# A Nanobody Against the Glycine Cleavage System H Protein

The target is the bacterial glycine cleavage system H protein; the sequence may represent one domain of it.

Target sequence: MPDLSGMRFSQSHEWVKTDGDSATVGITEYAQSQLGDVIYLELPNVGQTLEQGGKLGVIESVKAASDLYSPVAGQVSEVNQELKEHPEYVNQDPYGKGWIIKLAGVKDNSALFDAKAYDAFVQGQSGS

Starting nanobody (VHH), numbered sequentially along the chain shown: EVQLVESGGGLVQAGGSLRLSCVASGITISNDVLAWYRQPPGNERDWVATITDNQIFYADSVKGRFTVSRDNAKNTLYLQMNSLEPEDTATYYCWDYDERIWGQGTLVTVSS

Predicted complex (target, then binder):
């Protein structure tokens, strides 16, 4: 079971893990479970500047397509090229091999959920 | 008996204010993760805000207009709603994540 401490989460179900002024971004276990089998991702260009909440790409599954949003502002420093041939990594290991982008110049991730608050958000949405 | 009871809903004109209360009994809420949700008529339940022991989070649609607070002495969670819009019309629920219990809800109607 992955250790989610130190990760932050958006209400659109992206996670971010920061290291200094750099960050890695993906989608949560909850998000991948709602999407089903992922078949394609539209990834951003390296060098692209993203704002907090800005669109970073598109994820397509057998059921649906959904926009992806960056939980933090920064400049795209890396994209996960393995997802072109292995989009299923997003389903299999969303917090590890299923990472989507890395960002540089990340400054502030306040206003994002910690893990407990995110679990509360997810459980409250589904627990009616 | 453990329960959460919301109050303070009612009919209000657009631009007006209301303060909702959620009183807990049978439990102490002071360290819990608590949230406000709302359910517009005929629609799904929407997240409004969450309070933890050190942070408060708001949905974008209410940020700047709504304020969550907690009064530990009264064992009560509050939602101060200002600059109300017709889109804020809903039944408002409090929720205690740690205890996994919901209140019964209080109806807020915002007229134009």
């Amino acid at each position: 079971m992955p250790d989610l401490s130190g990760m932050r989460f958006s209400q659109s179900h992206e996670w971010v893990k920061t290291d200094g002024d750099s960050a890695t971004v993906g989608i949560t276990e909850y998000a991948q479970s709602q999407l089903g089998d992922v078949i394609y991702l539209e990834l951003p260009n390296v060098g692209q500047t993203l704002e907090q909440g800005g669109k970073l790409g598109v994820i397509e599954s057998v059921k649906a397509a959904s926009d992806l949003y960056s939980p933090v502002a920064g400049q795209v420093s890396e994209v996960n090229q393995e997802l072109k041939e292995h989009p299923e990594y997003v389903n299999q290991d969303p917090y590890g091999k299923g990472w989507i982008i890395k960002l540089a110049g990340v400054k502030d991730n306040s206003a994002l959920f910690d893990a407990k608050a995110y679990d509360a958000f997810v459980q409250g949405q589904s627990g009616s | 008996e453990v329960q959460l009871v919301e109050s303070g809903g009612g009919l209000v004109q657009a631009g007006g204010s209301l303060r909702l209360s959620c009183v807990a009994s049978g439990i102490t809420i002071s360290n819990d993760v608590l949230a406000w949700y709302r359910q517009p008529p005929g629609n799904e339940r929407d997240w409004v805000a969450t309070i933890t022991d050190n942070q408060i989070f708001y949905a974008d649609s209410v940020k700047g207009r709504f304020t969550v607070s907690r009064d530990n002495a009264k064992n009560t969670l509050y939602l101060q709603m200002n600059s109300l819009e017709p889109e804020d019309t809903a039944t408002y629920y409090c929720w205690d994540y740690d205890e996994r219990i919901w209140g019964q809800g209080t109806l807020v109607t915002v007229s134009s």

Every structure and every outcome below is a structure prediction model's view of the interface, not a laboratory measurement.

## 1. V33I + R100K

V33, in the binder's CDR1, rests against the target's K116. R100, in CDR3, makes only light contact with the target's D119 and Q123. The first mutation lengthens a nonpolar side chain; the second exchanges one positively charged residue for another.

The modeled complex suggests that V33I + R100K, versus the running best, leaves binding to the target about the same. The starting design stays in place. I33 still lies against K116, and K100 keeps a faint contact with Q123 but not with D119. Both mutations preserve the character of the original side chain, which probably explains the small effect.

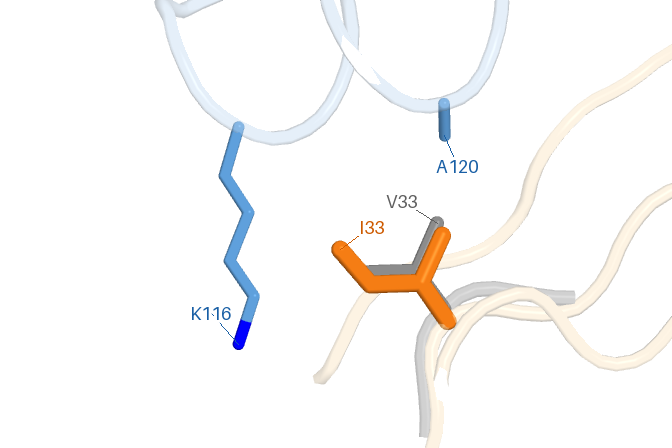
Close-up of V33I, with the old side chain in gray, the new one in orange and the target's K116 and A120 in blue. Dashes in these pictures mark polar contacts in a single prediction; a bond that most other predictions lack is treated as absent in the text.

## 2. W95S + R100L

W95, in CDR3, covers the target's A120, Q123 and G124 with a broad aromatic surface. This variant replaces it with a small polar serine, while R100, lightly touching D119 and Q123, becomes an uncharged leucine.

All told, the W95S + R100L variant is predicted to bind the target more weakly, and it is set aside. Neither new side chain keeps a lasting contact with the target. Nearby, the side chain of the binder's Y37 shifts its hydrogen bond from the backbone of F121 to that of A120 and loses its contact with Q125, while W47 gains a hydrogen bond to Q125 through its own backbone. The lost tryptophan surface is a likely cause, but the paired mutations cannot be separated.

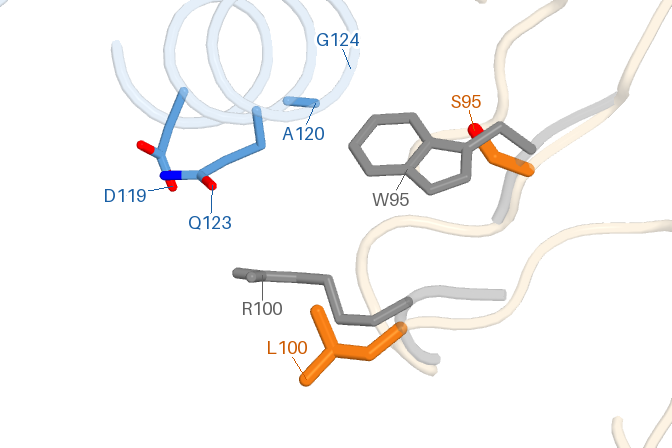
Close-up of W95S and R100L, with the target's D119, A120, Q123 and G124.

## 3. V33G + F57M

V33 is again the residue against K116. F57, in CDR2, sits in a largely nonpolar patch of the target formed by A111, L112, F113 and A117. Here V33 loses its side chain altogether, and F57 becomes methionine, which is nonpolar but not aromatic.

In simulations of the complex with the target, the V33G + F57M variant binds far less favorably than the running best, which is unchanged. The model does not settle on a reliable placement for this binder, so there are no new contacts to interpret. Glycine cannot replace valine's nonpolar contact, which may contribute, but the share owed to methionine is unknown.

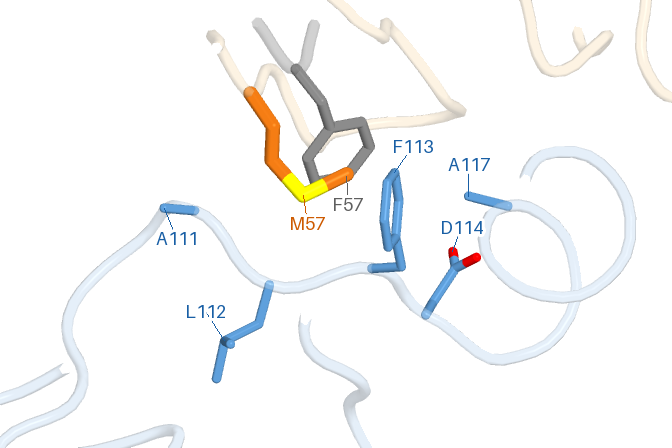
Close-up of F57M, with the target's A111, L112, F113, D114 and A117.

## 4. W95F + D98S

W95 covers A120, Q123 and G124, as before. D98, also in CDR3, forms a salt bridge with the target's K116. Phenylalanine keeps an aromatic ring at position 95 but a smaller one; serine removes the negative charge at 98.

The W95F + D98S substitution is predicted to reduce affinity for the target severely, and neither mutation is kept. Again the predicted placement is too uncertain to read contacts from. Less aromatic surface and a missing charge partner for K116 are both plausible causes, and this variant cannot tell them apart.

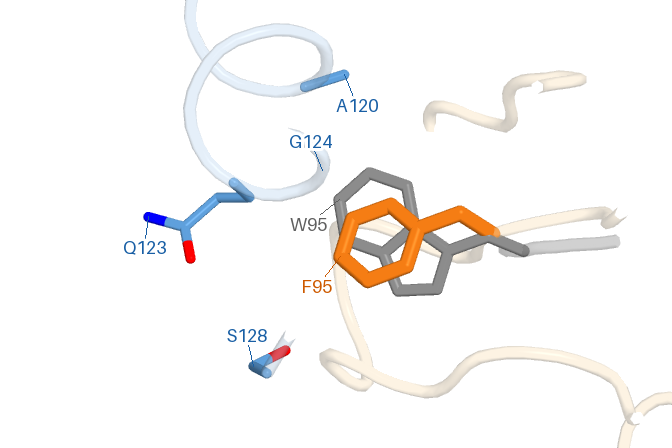
Close-up of W95F, with the target's A120, Q123, G124 and S128.

## 5. S30K + I56T

S30 lies in CDR1 and I56 in CDR2, and neither has a lasting contact with the target. The variant places a positive charge at 30 and exchanges a nonpolar side chain for a smaller polar one at 56.

The S30K + I56T variant binds the target better, probably. Both mutations are carried forward, and this becomes the running best. K30 and T56 still do not touch the target in any lasting way. The one gain is at W47, whose backbone now forms a hydrogen bond with Q125. That could be part of the improvement, but the contacts do not show how either mutation brings it about, or which one matters.

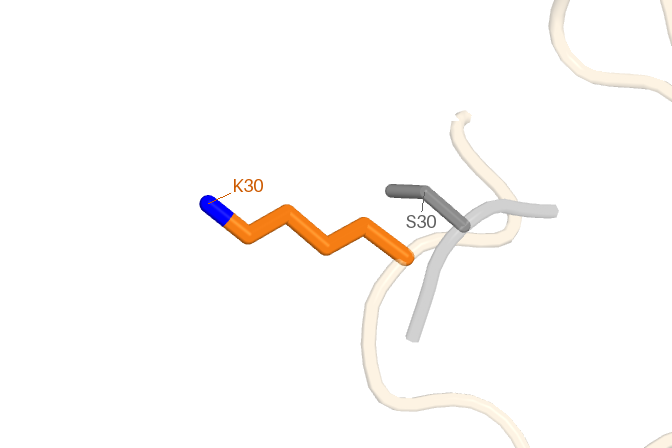
Close-up of S30K, where no target residue is close enough to be drawn.

## 6. V33I

V33 keeps its place against K116 in the new running best. This variant tests isoleucine there alone, adding a little nonpolar bulk.

In the event of V33I, affinity for the target will probably stay put, at about the level of the running best, which is retained. I33 meets K116 much as valine did, and the binder's D60 gains a hydrogen bond to the target's Q11. That extra bond brings no visible benefit. The likeliest reading is that the two similar nonpolar side chains are interchangeable here.

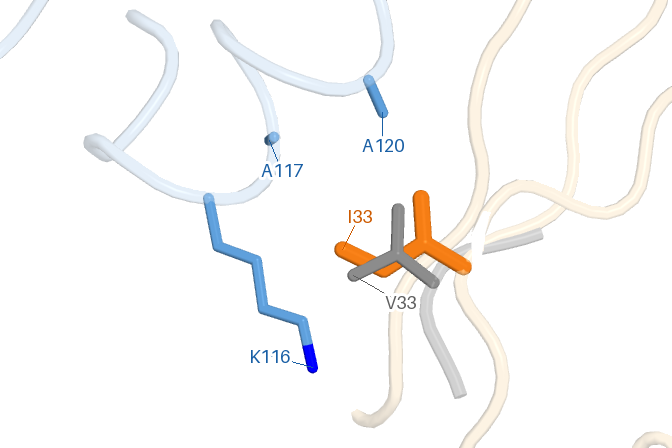
Close-up of V33I, with the target's K116, A117 and A120.

## 7. D98H

D98 still holds its salt bridge with K116. Histidine replaces the acid with a ring that carries no negative charge.

The modeled complex suggests that D98H, versus the running best, loosens binding to the target, so D98 stays. H98 finds no stable partner on the target. T52 now meets A117 and Y97 reaches Q123, but Y97 loses K116 and W47 loses its backbone hydrogen bond to Q125. Loss of the charge pair with K116 is the simplest explanation.

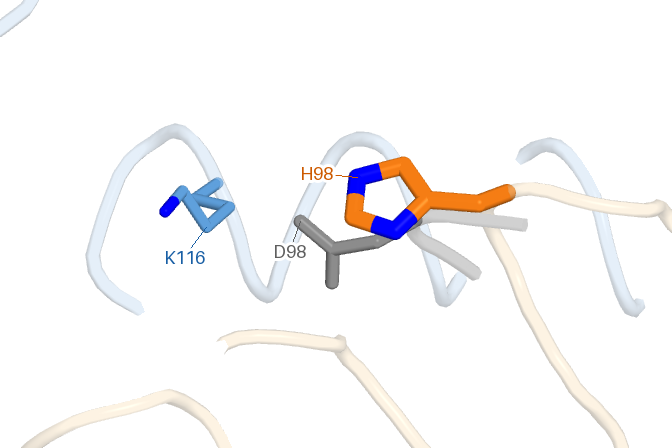
Close-up of D98H, with the target's K116.

## 8. N54D + D98Y

N54, in CDR2, has no lasting contact with the target, while D98 pairs with K116. The variant adds a negative charge at 54 and replaces the one at 98 with a large, polar aromatic side chain.

All told, the N54D + D98Y variant is predicted to bind the target about as strongly as the running best, which remains as it was. Y98 only grazes K116, and the salt bridge is gone, as is W47's backbone hydrogen bond to Q125. D54 sits near the target's D114, a pairing of like charges that should not help. R100 does gain contact with Q123. Why the total holds steady is not clear from the contacts, though the result suggests that the salt bridge can be given up in some settings.

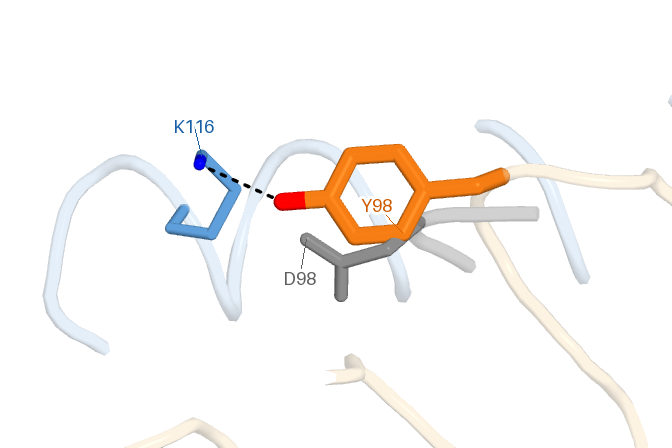
Close-up of D98Y, with the target's K116.

## 9. Y97V

Y97, in CDR3, touches the target's K116, D119 and A120 and also forms a hydrogen bond with D119. Valine is smaller, has no ring and cannot form that side-chain bond.

In simulations of the complex with the target, the Y97V variant binds far less favorably than the running best, and Y97 is kept. No dependable placement emerges. Because this mutation stands alone, the predicted loss belongs to position 97, and the missing ring and hydrogen-bonding group are its likely source.

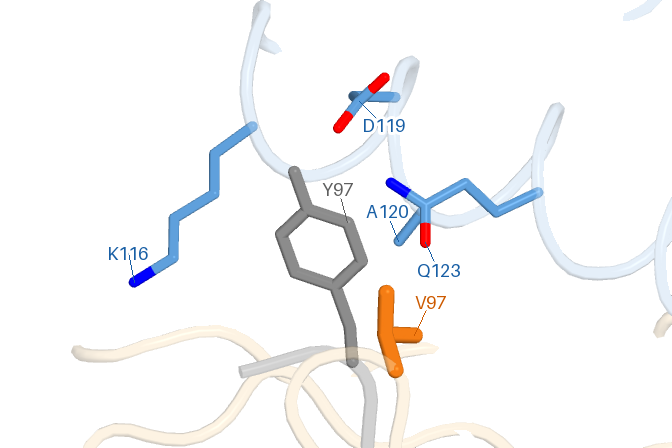
Close-up of Y97V, with the target's K116, D119, A120 and Q123.

## 10. F57K + Y97H

F57 fills the patch around A111, L112, F113 and A117, and Y97 contacts K116, D119 and A120. The variant puts a positive charge at 57 and a smaller, polar ring at 97.

The F57K + Y97H substitution is predicted to reduce affinity for the target severely, so neither mutation is adopted. The model again offers no trustworthy arrangement. A charged lysine suits a mostly nonpolar patch poorly, but histidine's contribution cannot be separated from it.

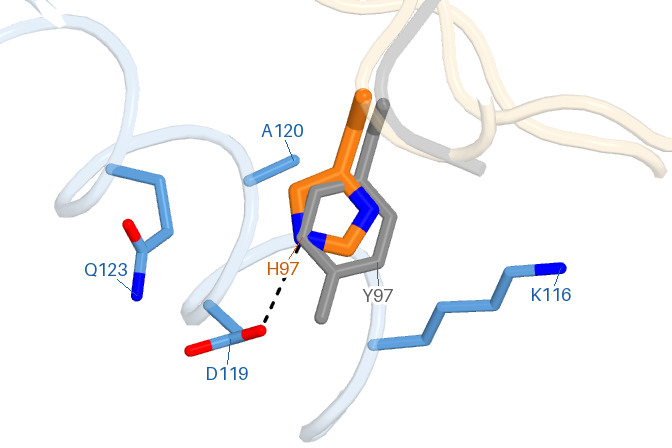
Close-up of Y97H, with the target's K116, D119, A120 and Q123.

## 11. F57G + R100H

F57 has the same four neighbors, and R100 now has only a light contact with D119. Glycine removes the side chain at 57; histidine replaces arginine at 100.

The F57G + R100H variant binds the target much worse, probably, and the running best stands. Neither new residue has a lasting contact with the target. The side chain of the binder's Q55 gains a hydrogen bond to the backbone of L112, yet this plainly does not rescue the design. The emptied nonpolar patch is a probable reason, with some doubt left by the second mutation.

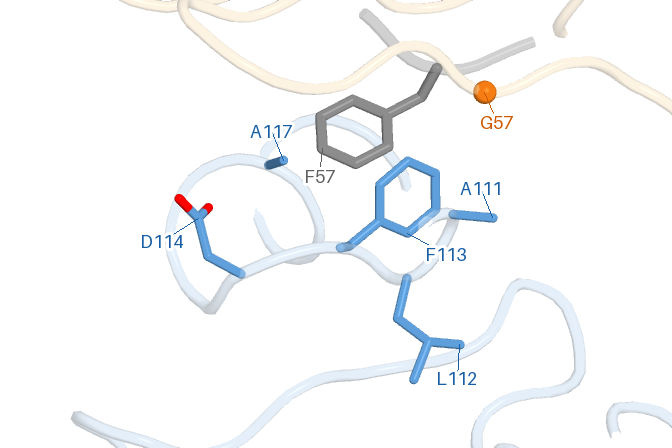
Close-up of F57G, with the target's A111, L112, F113, D114 and A117.

## 12. T52I

T52, in CDR2, makes slight contact with the target's A117. Isoleucine is bulkier and entirely nonpolar.

In the event of T52I, affinity for the target will probably decrease sharply, and T52 is retained. Yet I52 now rests against K116, and V33 gains contact with A120. These added contacts do not explain the loss. They are a reminder that more contact is not always predicted to mean tighter binding.

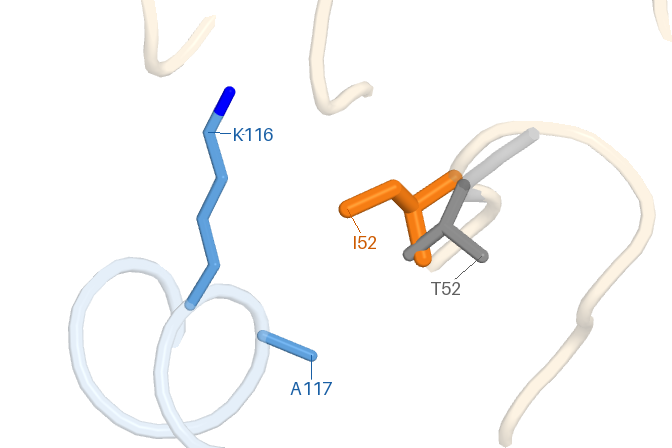
Close-up of T52I, with the target's K116 and A117.

## 13. D98W

D98 forms the salt bridge with K116. Tryptophan offers a large aromatic surface but no negative charge.

The modeled complex suggests that D98W, versus the running best, greatly loosens binding to the target, so the aspartate remains. W98 makes no lasting contact. T52 meets A117, and both Y97 and R100 reach Q123, while Y97 loses K116 and W47 loses its backbone bond to Q125. The lost charge pair fits this result, and the bulk of tryptophan may add to the harm.

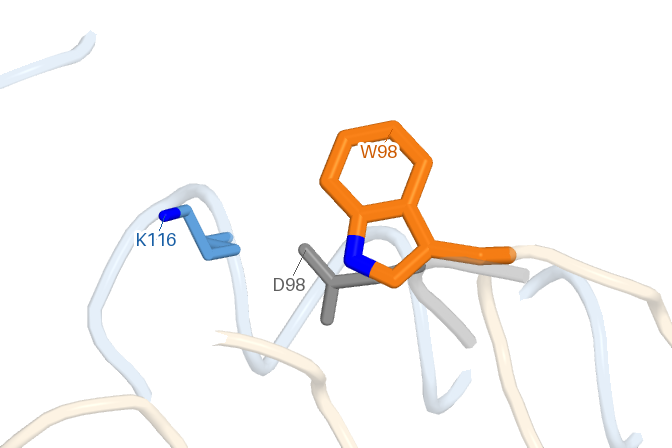
Close-up of D98W, with the target's K116.

## 14. F57L

F57 occupies the patch of A111, L112, F113 and A117. Leucine is also nonpolar, but smaller and without a ring.

All told, the F57L variant is predicted to bind the target more strongly, and L57 joins the running best. It keeps A111, L112 and F113 but gives up A117. Meanwhile the side chain of Q55 forms hydrogen bonds to the backbones of L112 and D114 and meets F113. Leucine probably preserves enough nonpolar contact while the neighboring glutamine adds polar ones.

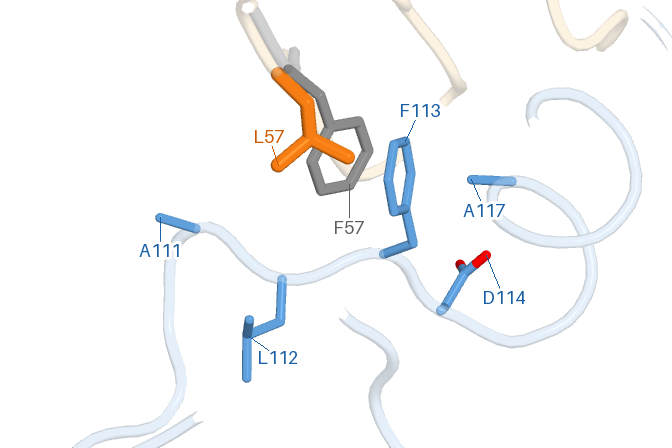
Close-up of F57L, with the target's A111, L112, F113, D114 and A117.

## 15. L57V + Y97L

L57 now touches A111, L112 and F113, and Y97 keeps its contacts with K116, D119 and A120. Valine shortens the nonpolar side chain at 57; leucine removes the ring and the hydroxyl at 97.

In simulations of the complex with the target, the L57V + Y97L variant binds far less favorably than the running best, which does not change. The predicted placement is unreliable. Loss of tyrosine's hydrogen bond with D119 is a likely factor, given that Y97V alone was also harmful; the effect of valine at 57 stays open.

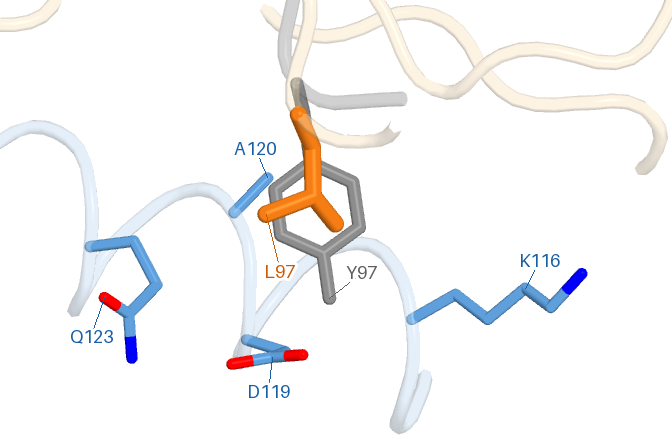
Close-up of Y97L, with the target's K116, D119, A120 and Q123.

## 16. L57E

L57 sits against A111, L112 and F113. Glutamate brings a negative charge to this position.

The L57E substitution is predicted to reduce affinity for the target, and leucine is kept. E57 still touches A111 and F113 but not L112, and Q55 loses its contact with D114. A charged group is probably a poor match for these nonpolar neighbors.

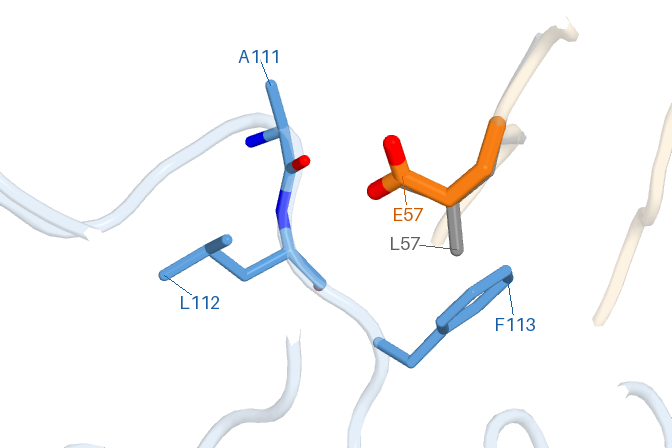
Close-up of L57E, with the target's A111, L112 and F113.

## 17. V33N

V33 remains against K116. Asparagine is similar in size but polar.

The V33N variant binds the target much worse, probably, and V33 stays. No reliable placement is predicted. Since isoleucine was tolerated here, the loss of nonpolar character is the likely problem.

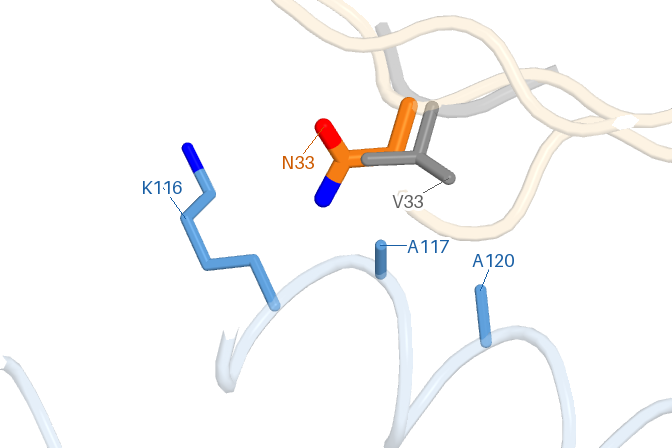
Close-up of V33N, with the target's K116, A117 and A120.

## The final design

The overall best is the starting nanobody with S30K, I56T and F57L, and it is predicted to bind far better than the start.

Final nanobody sequence: EVQLVESGGGLVQAGGSLRLSCVASGITIKNDVLAWYRQPPGNERDWVATITDNQTLYADSVKGRFTVSRDNAKNTLYLQMNSLEPEDTATYYCWDYDERIWGQGTLVTVSS

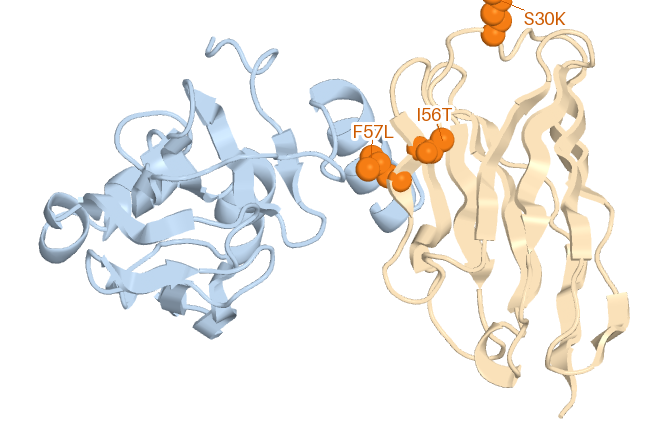
The whole final complex, with the target in pale blue, the binder in pale orange and the side chains that differ from the start as orange spheres.

## What this target wants from a binder

The predictions favor a binder that covers the target's stretch from A111 to Q125 with a mainly nonpolar and aromatic surface, supported by a few well-placed polar contacts.

Position 57 favors a nonpolar side chain, and leucine is the best one tried. Glutamate is predicted to be worse there. Glycine, lysine, methionine and valine all appeared in much weaker variants, but always beside another mutation. With leucine in place, Q55 adds hydrogen bonds to the target's backbone, though one such bond did not rescue the glycine variant.

Position 33 favors valine or isoleucine against K116, and asparagine is best avoided. Position 97 favors tyrosine, which combines a ring with a hydrogen bond to D119; valine alone is predicted to be very costly. Position 95 appears to favor tryptophan, although both of its replacements were tested in company.

At 98, aspartate pairs well with K116, and histidine and tryptophan are predicted to be worse. Tyrosine held level alongside N54D, so the acid looks favorable rather than indispensable. Threonine at 52 is best left alone, for reasons the contacts do not reveal. Finally, S30K + I56T is favored as a pair, a sign that residues without direct contact can still matter.